Client: The target is the transposon Tf2-11 polyprotein from Sesamum, possibly just one domain of it.

Target: MVTDPVLALPDMSKPFVVETDASDFALGGVLMQDGHPVAFESRKLKDVERRYSVHEKELLAVVHYLRLWRYYLLGSPFVVKTDNTAVSHFMTQPKLTSRQTRWQELLSEFHFVLEYRAGSSNHVADALSRMRT

Starting nanobody, numbered sequentially: EVQLQESGGGLVQAGGSLRLSCAASGRTSSIYAMGWFRQAPGKEREFVAEIILSGGRTYYADSVKGRFTISRDNAKNTVYLQMNSLKPEDTAVYYCAALEDFLSDFEYWGQGTQVTVSS

In silico complex, binder last:
């Protein structure tokens, strides 16, 4: 099957899936519905963000894309597909920096389930491999 | 770039109130949020309160919720920390801080103002 280069129109009556990933240099996210992308966004990491741990970069990606696509995601359950458990650990941390407090309160506004994504089927990773500098 | 100047610190008895002010200057149009941190001697700097300049949403550390209120003056690049029901544990140097992006840590810091709460 040819990949889906054309974005589908979002249907607010159907559930969404958010796929996120991060590289050493960029964040990527895909908003999915019925197995088809409805939006895609990527951005380069700032210098300070490039120094974050791998787990913190993955968390940053989740926070960024849930905030970006809040209009579609707030109010109904959805799925977040990611490579690690950083979000689960983050939501139970006893002490937080001010940034982490802000991120935790953002994430708490949403109702989502985490699914572990096998690395070989990662639409976000394919898109991120095209970013340079 | 962005400069921050605190004022309003001082000595107050337990149960009393103080209001801190922080004036921002320089590239103030780039500021996304301003906030307050504090540091007692021998302890790490800790978050107190934050206000998002667009929309005015606020965040507080658990230790100050219900007692402290952060606010801003829309006509001036100034934020305030109203501190009520002060306790000796609130004694610290209070720092104003600013950040340019929701996803980031605070990047700009004032020089601090001392608050001392006597029992």
């Amino acid at each position: 099957m040819v990949t889906d280069p054309v974005l589908a129109l979002p249907d607010m009556s159907k559930p969404f899936v958010v796929e996120t990933d991060a590289s050493d240099f960029a964040l990527g996210g895909v908003l999915m519905q019925d197995g088809h992308p409805v939006a895609f966004e990527s951005r380069k990491l700032k210098d300070v963000e490039r120094r974050y741990s791998v787990h913190e970069k993955e968390l940053l990606a989740v926070v960024h894309y849930l905030r970006l696509w809040r209009y579609y995601l707030l109010g109904s359950p959805f799925v977040v597909k990611t490579d690690n458990t950083a979000v689960s650990h983050f939501m139970t941390q006893p002490k937080l920096t001010s940034r982490q407090t802000r991120w935790q309160e953002l994430l708490s506004e949403f109702h989502f389930v985490l699914e572990y994504r096998a690395g070989s089927s990662n639409h976000v990773a394919d898109a991120l491999s095209r970013m340079r500098t | 770039e962005v400069q921050l100047q605190e004022s309003g610190g001082g000595l107050v008895q337990a149960g009393g109130s103080l209001r801190l002010s922080c004036a921002a200057s320089g590239r103030t149009s780039s500021i996304y949020a301003m906030g307050w941190f504090r540091q007692a001697p021998g302890k790490e700097r800790e978050f107190v309160a934050e206000i998002i300049l667009s929309g005015g949403r606020t965040y507080y550390a658990d230790s100050v919720k219900g007692r402290f209120t952060i606010s801003r003056d829309n006509a001036k690049n100034t934020v305030y920390l109203q501190m009520n029901s002060l306790k000796p544990e609130d004694t610290a140097v209070y720092y104003c801080a600013a950040l340019e992006d929701f996803l980031s840590d605070f990047e700009y810091w004032g020089q601090g103002t001392q608050v001392t709460v006597s029992s």

Consultant: Every structure and outcome here is a computed prediction, with no measured affinity behind it.

Client: The first round is S104I, in the binder's CDR3. How does it fare?

Consultant: Predicted affinity is higher. Isoleucine keeps serine's backbone hydrogen bond to target R102 and adds packing against target V48. Nearby contacts shift too, but covering that nonpolar side chain is the likely benefit. This design becomes the baseline.

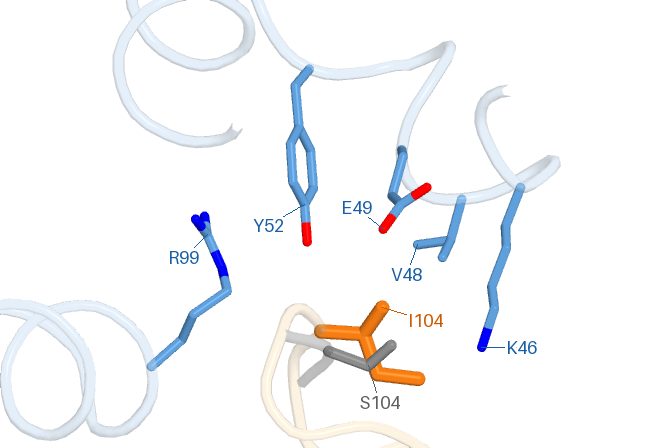
S104I near target K46, V48, E49, Y52 and R99, with the old side chain gray, the new one orange and target residues blue. Here and below, any dashes link polar atoms that lie close in one sampled model; some don't hold up in repeat predictions, and the text doesn't count them.

Client: What about Y59W/F102A, in CDR2 and CDR3?

Consultant: The pair is predicted to be beneficial and is carried forward. Tryptophan lies against target R102 and E105 as tyrosine did, with a broader ring. Alanine gives up phenylalanine's packing on target V63, R67, R102, W103 and L106, yet retains the backbone hydrogen bonds to R102 and W103. Since the replacements arrive together, neither can take the credit.

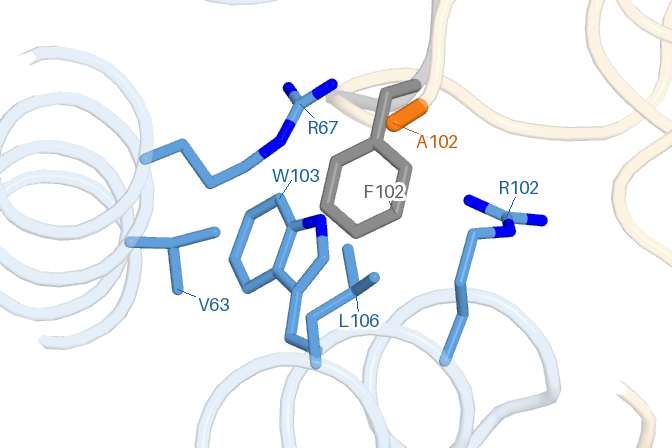
F102A with target V63, R67, R102, W103 and L106.

Client: And W59D on that baseline?

Consultant: It is predicted to be strongly deleterious, and no reliable pose emerges. Aspartate probably cannot replace the ring's cover over target R102 and E105, and it would bring a negative charge near that glutamate.

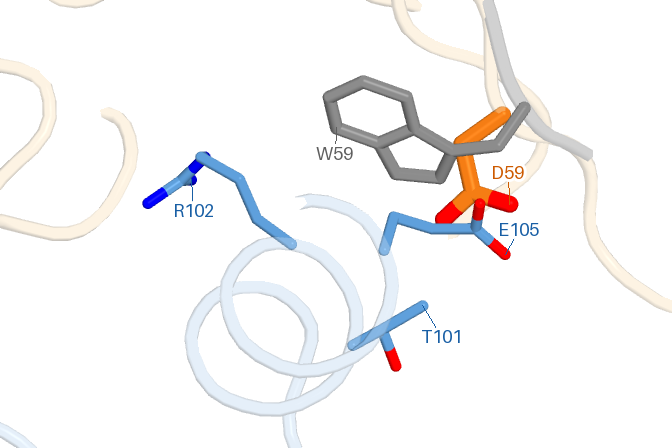
W59D laid onto the earlier pose, with target T101, R102 and E105.

Client: What does the opposite charge, W59K, do?

Consultant: Predicted affinity is much lower. Lysine leaves target R102 and E105 to rest on S98 and T101, hydrogen-bonding to the latter, while binder R57 loses its hydrogen bonds. With both charges faring poorly, I infer that this spot favors an aromatic face. The tryptophan stays.

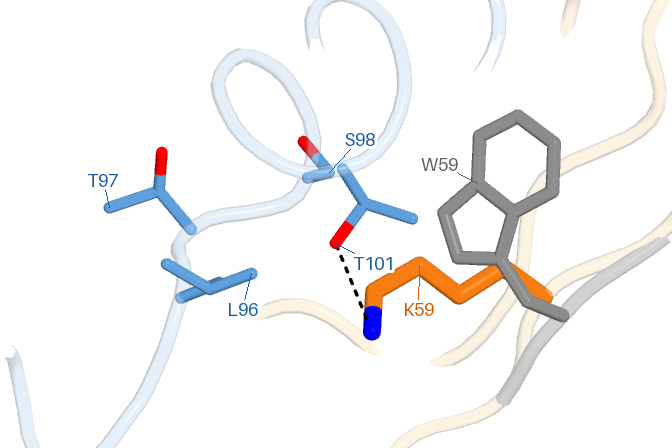
W59K with target L96, T97, S98 and T101, the old binder laid onto the new pose.

Client: How about L103I in CDR3?

Consultant: That is far inferior by the score. The baseline's leucine nestles against target L60 and V63, and its backbone hydrogen-bonds to target Y52. Isoleucine yields no dependable pose. It is just as nonpolar but branches closer to the backbone, so shape seems to matter here.

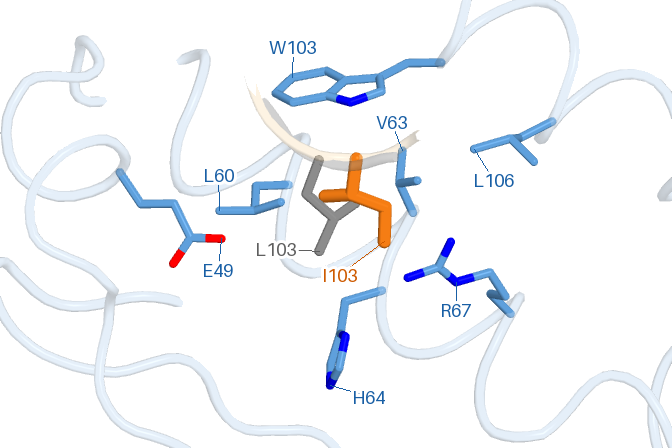
L103I with target E49, L60, V63, H64, R67, W103 and L106.

Client: What happens with L99D, earlier in the same loop?

Consultant: It is predicted to be very harmful, leaving the binder's placement uncertain. The leucine only grazes target R102, so its contacts don't explain the loss. It may help support CDR3 from within.

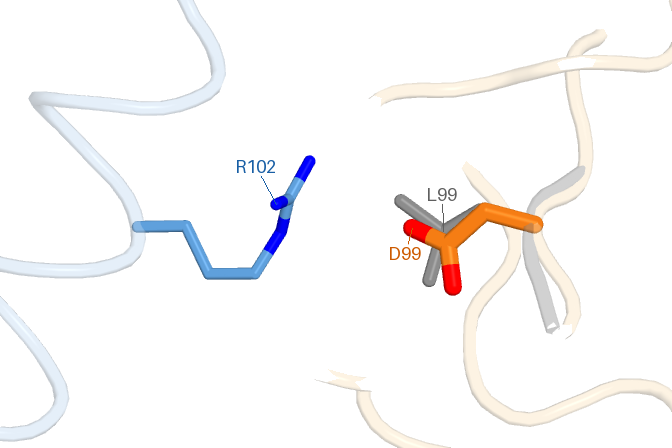
L99D laid onto the earlier pose, beside target R102.

Client: And D105W, also in CDR3?

Consultant: Predicted affinity is far lower. Aspartate packs against target R99 and forms a salt bridge with it, whereas the tryptophan variant has no trustworthy pose. Lost charge pairing and added bulk could both contribute.

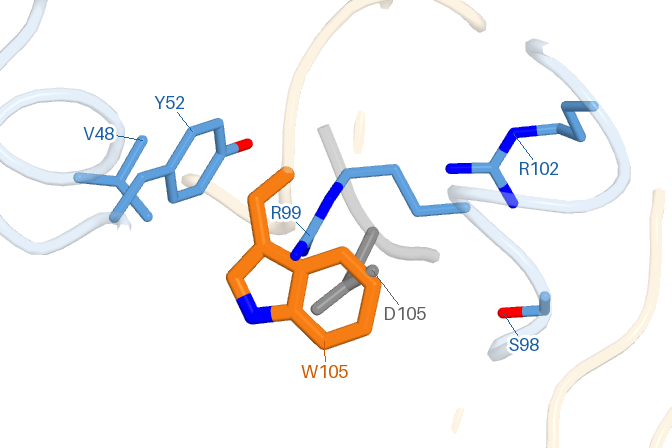
D105W with target V48, Y52, S98, R99 and R102.

Client: Back at binder position 103, what does L103A give?

Consultant: A design much inferior by the score, with no settled pose. A methyl group is presumably too short to reach target L60 and V63 as leucine does. The baseline is unchanged.

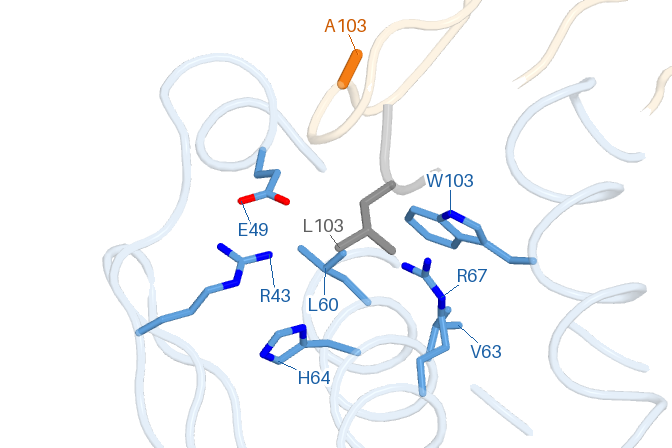
L103A laid onto the earlier pose, with target R43, E49, L60, V63, H64, R67 and W103.

Client: How does R57H in CDR2 compare?

Consultant: It is predicted to be helpful and joins the baseline. Arginine makes a salt bridge with target E109 and hydrogen bonds to target S108 and the backbone of E105. Histidine trades these for a hydrogen bond to E105. The contacts alone don't account for the gain, though a shorter, less flexible side chain may cost less to hold in place.

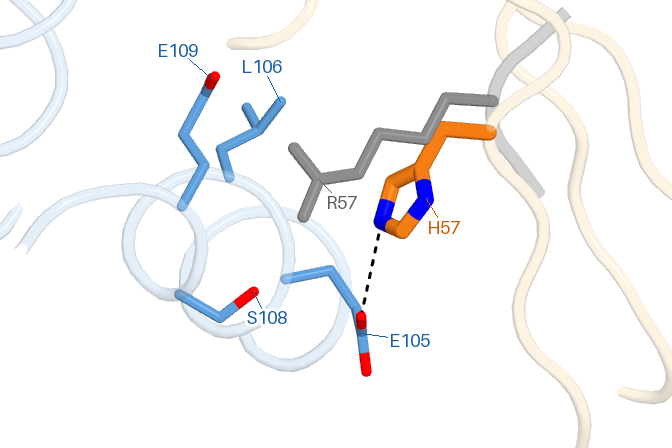
R57H with target E105, L106, S108 and E109.

Client: What about I104V?

Consultant: This replacement is predicted to be neutral. Valine preserves both the packing on target V48 and the backbone bond to target R102, so isoleucine's extra carbon appears dispensable. The baseline keeps isoleucine.

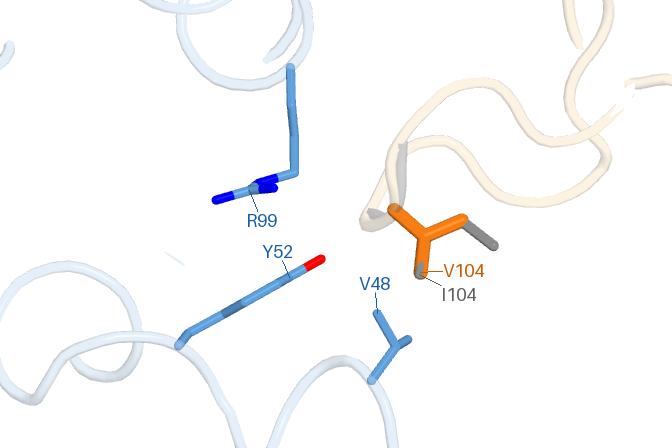
I104V with target V48, Y52 and R99.

Client: And D105S?

Consultant: Predicted affinity is sharply lower. Serine still hydrogen-bonds to target R99, but aspartate's salt bridge and packing are gone. A neutral hydrogen bond seems a poor substitute for the charge.

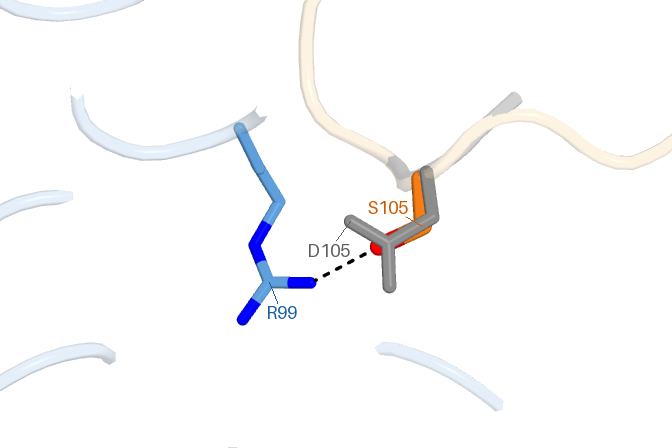
D105S beside target R99.

Client: What comes of I104Y?

Consultant: It is predicted to be highly deleterious. Tyrosine keeps isoleucine's contacts, also packs on target E49 and hydrogen-bonds to target K46. However, binder D101 loses its salt bridge to that lysine, and binder H57 its bond to target E105. The long ring may win its new contacts at the expense of more useful ones.

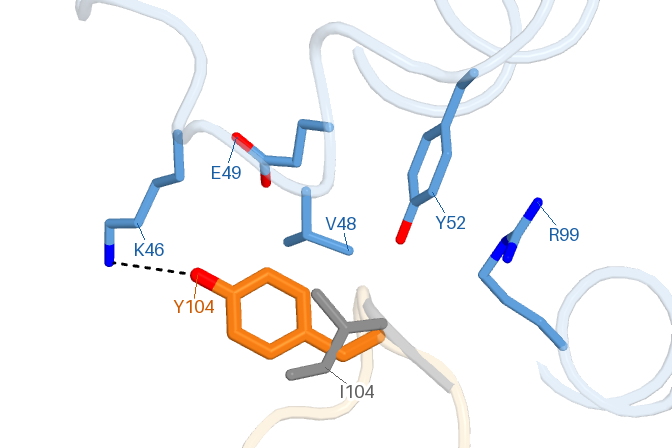
I104Y with target K46, V48, E49, Y52 and R99.

Client: How does W59Y/A102I do?

Consultant: The pair is far inferior by the score and gives no reliable pose. The baseline has tryptophan on target R102 and E105, and alanine's backbone bonded to target R102 and W103. Tyrosine is compatible with a pose in the starting design, which casts some suspicion on isoleucine, but this round cannot separate them.

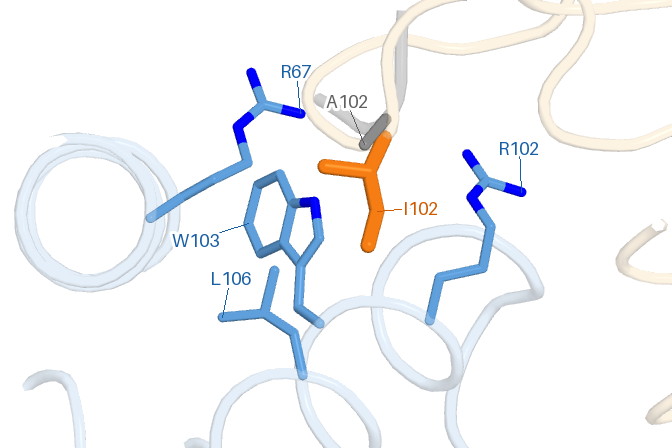
A102I with target R67, R102, W103 and L106.

Client: And A102L by itself?

Consultant: Predicted affinity is much lower, although leucine retains both backbone bonds and adds packing on target R67 and L106. The contacts offer no clear reason. Size alone is a doubtful one, since the starting phenylalanine fits here, albeit with different neighbors. Alanine remains.

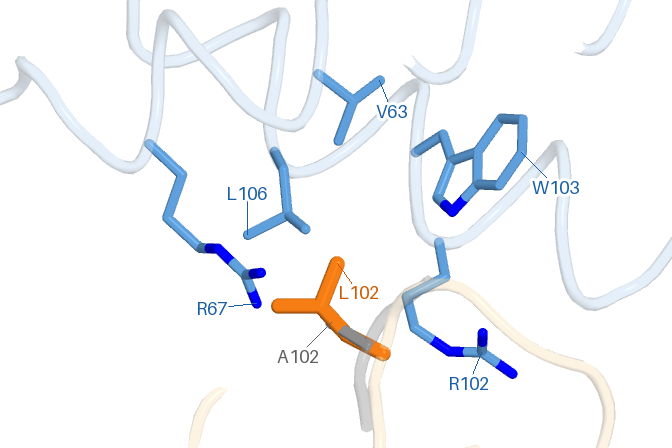
A102L with target V63, R67, R102, W103 and L106.

Client: What does D101E in CDR3 do?

Consultant: It is predicted to be harmful, though less so than the other losses so far. Glutamate keeps the salt bridge to target K46, packs against it and avoids aspartate's closeness to the like-charged target E49. But binder A102 loses its backbone bond to target W103, suggesting that the longer side chain nudges the loop.

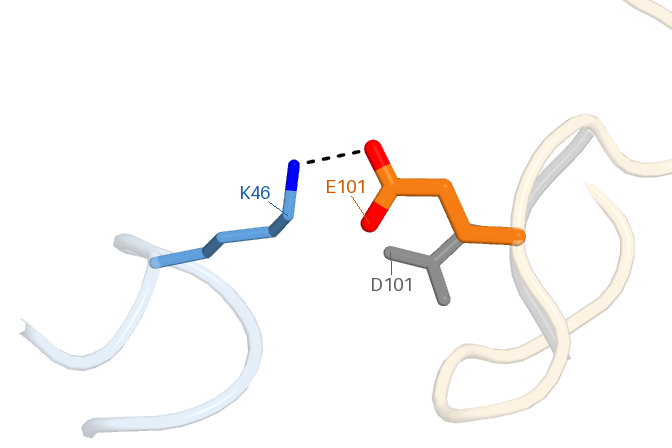
D101E beside target K46.

Client: How about L99Y?

Consultant: That is predicted to be severely deleterious, with no dependable pose. Again, leucine's marginal contact with target R102 explains little. That both aspartate and tyrosine fare badly fits a role in shaping the loop, but this remains an inference.

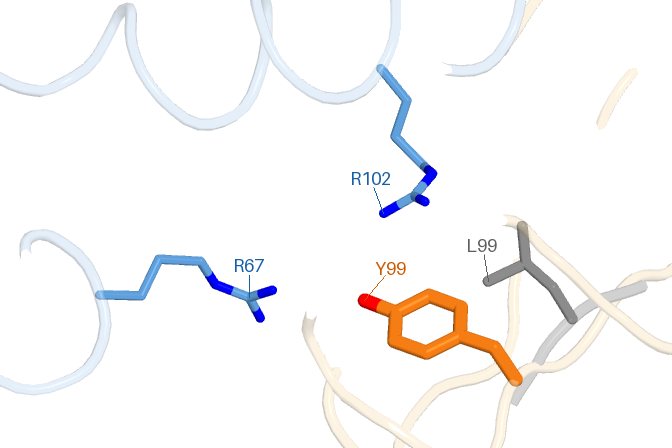
L99Y with target R67 and R102.

Client: And D105G?

Consultant: Predicted affinity is far lower, and the pose is unresolved. Glycine has no side chain to offer target R99 and may loosen the loop. What it shares with serine and tryptophan here is the missing negative charge.

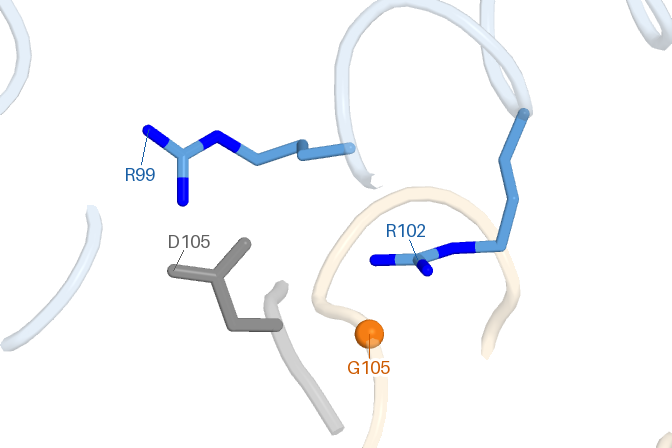
D105G with target R99 and R102.

Client: What about A102V/L103G?

Consultant: Together they are predicted to be very harmful. Backbone bonds to target R102, W103 and Y52 survive, but leucine's packing on target L60 and V63 disappears. Binder F37 and F47 also leave target S98, and a new salt bridge from binder D101 to target R43 does not compensate. Losing leucine is a plausible cause, given L103A, though valine may contribute.

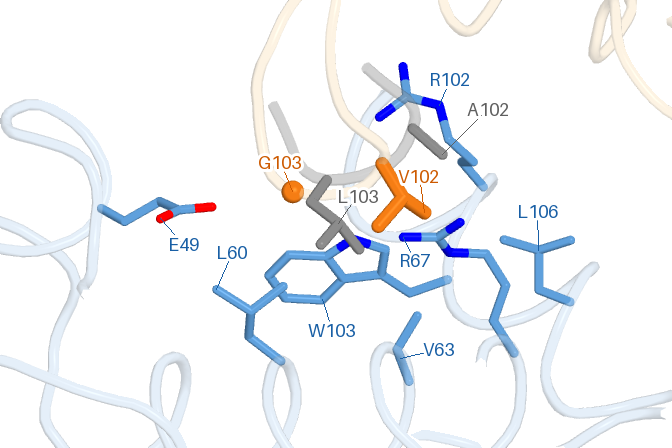
A102V/L103G with target E49, L60, V63, R67, R102, W103 and L106.

Client: Which design is best overall?

Consultant: The one carrying R57H/Y59W/F102A/S104I. It is far superior to the start by the score, and its interface is predicted with confidence.

Final sequence: EVQLQESGGGLVQAGGSLRLSCAASGRTSSIYAMGWFRQAPGKEREFVAEIILSGGHTWYADSVKGRFTISRDNAKNTVYLQMNSLKPEDTAVYYCAALEDALIDFEYWGQGTQVTVSS

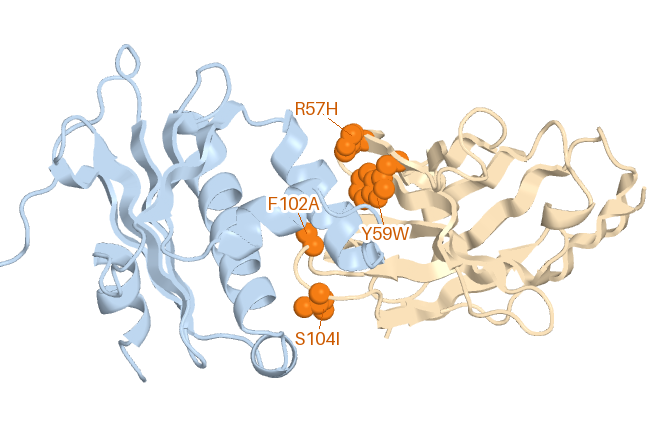
The whole final complex, with the target pale blue, the binder pale orange and side chains that differ from the start as orange spheres.

Client: So what does this target want from a binder?

Consultant: The predictions favor a closely fitted CDR3 against a mostly helical surface. They call for leucine at binder 103 to meet target L60 and V63, and a compact nonpolar residue, isoleucine or valine, at binder 104 to cover target V48. Aspartates flank these: binder D105 pairs with target R99, and binder D101, preferred over glutamate, with target K46. Alanine suffices at binder 102, where the backbone bonds to target R102 and W103.

In CDR2, the predictions favor an aromatic at binder 59, tryptophan in the best design, over target R102 and E105, and histidine over arginine at binder 57. Binder E50 forms a salt bridge with target R102, and framework F37 and F47 rest on target S98, though no round replaces them.

The changes to avoid, by these predictions, are a charge at binder 59, leucine at 102, a shorter or differently branched residue at 103, tyrosine at 104 and loss of the acid at 105. Binder L99 is also best kept, despite how little it touches the target.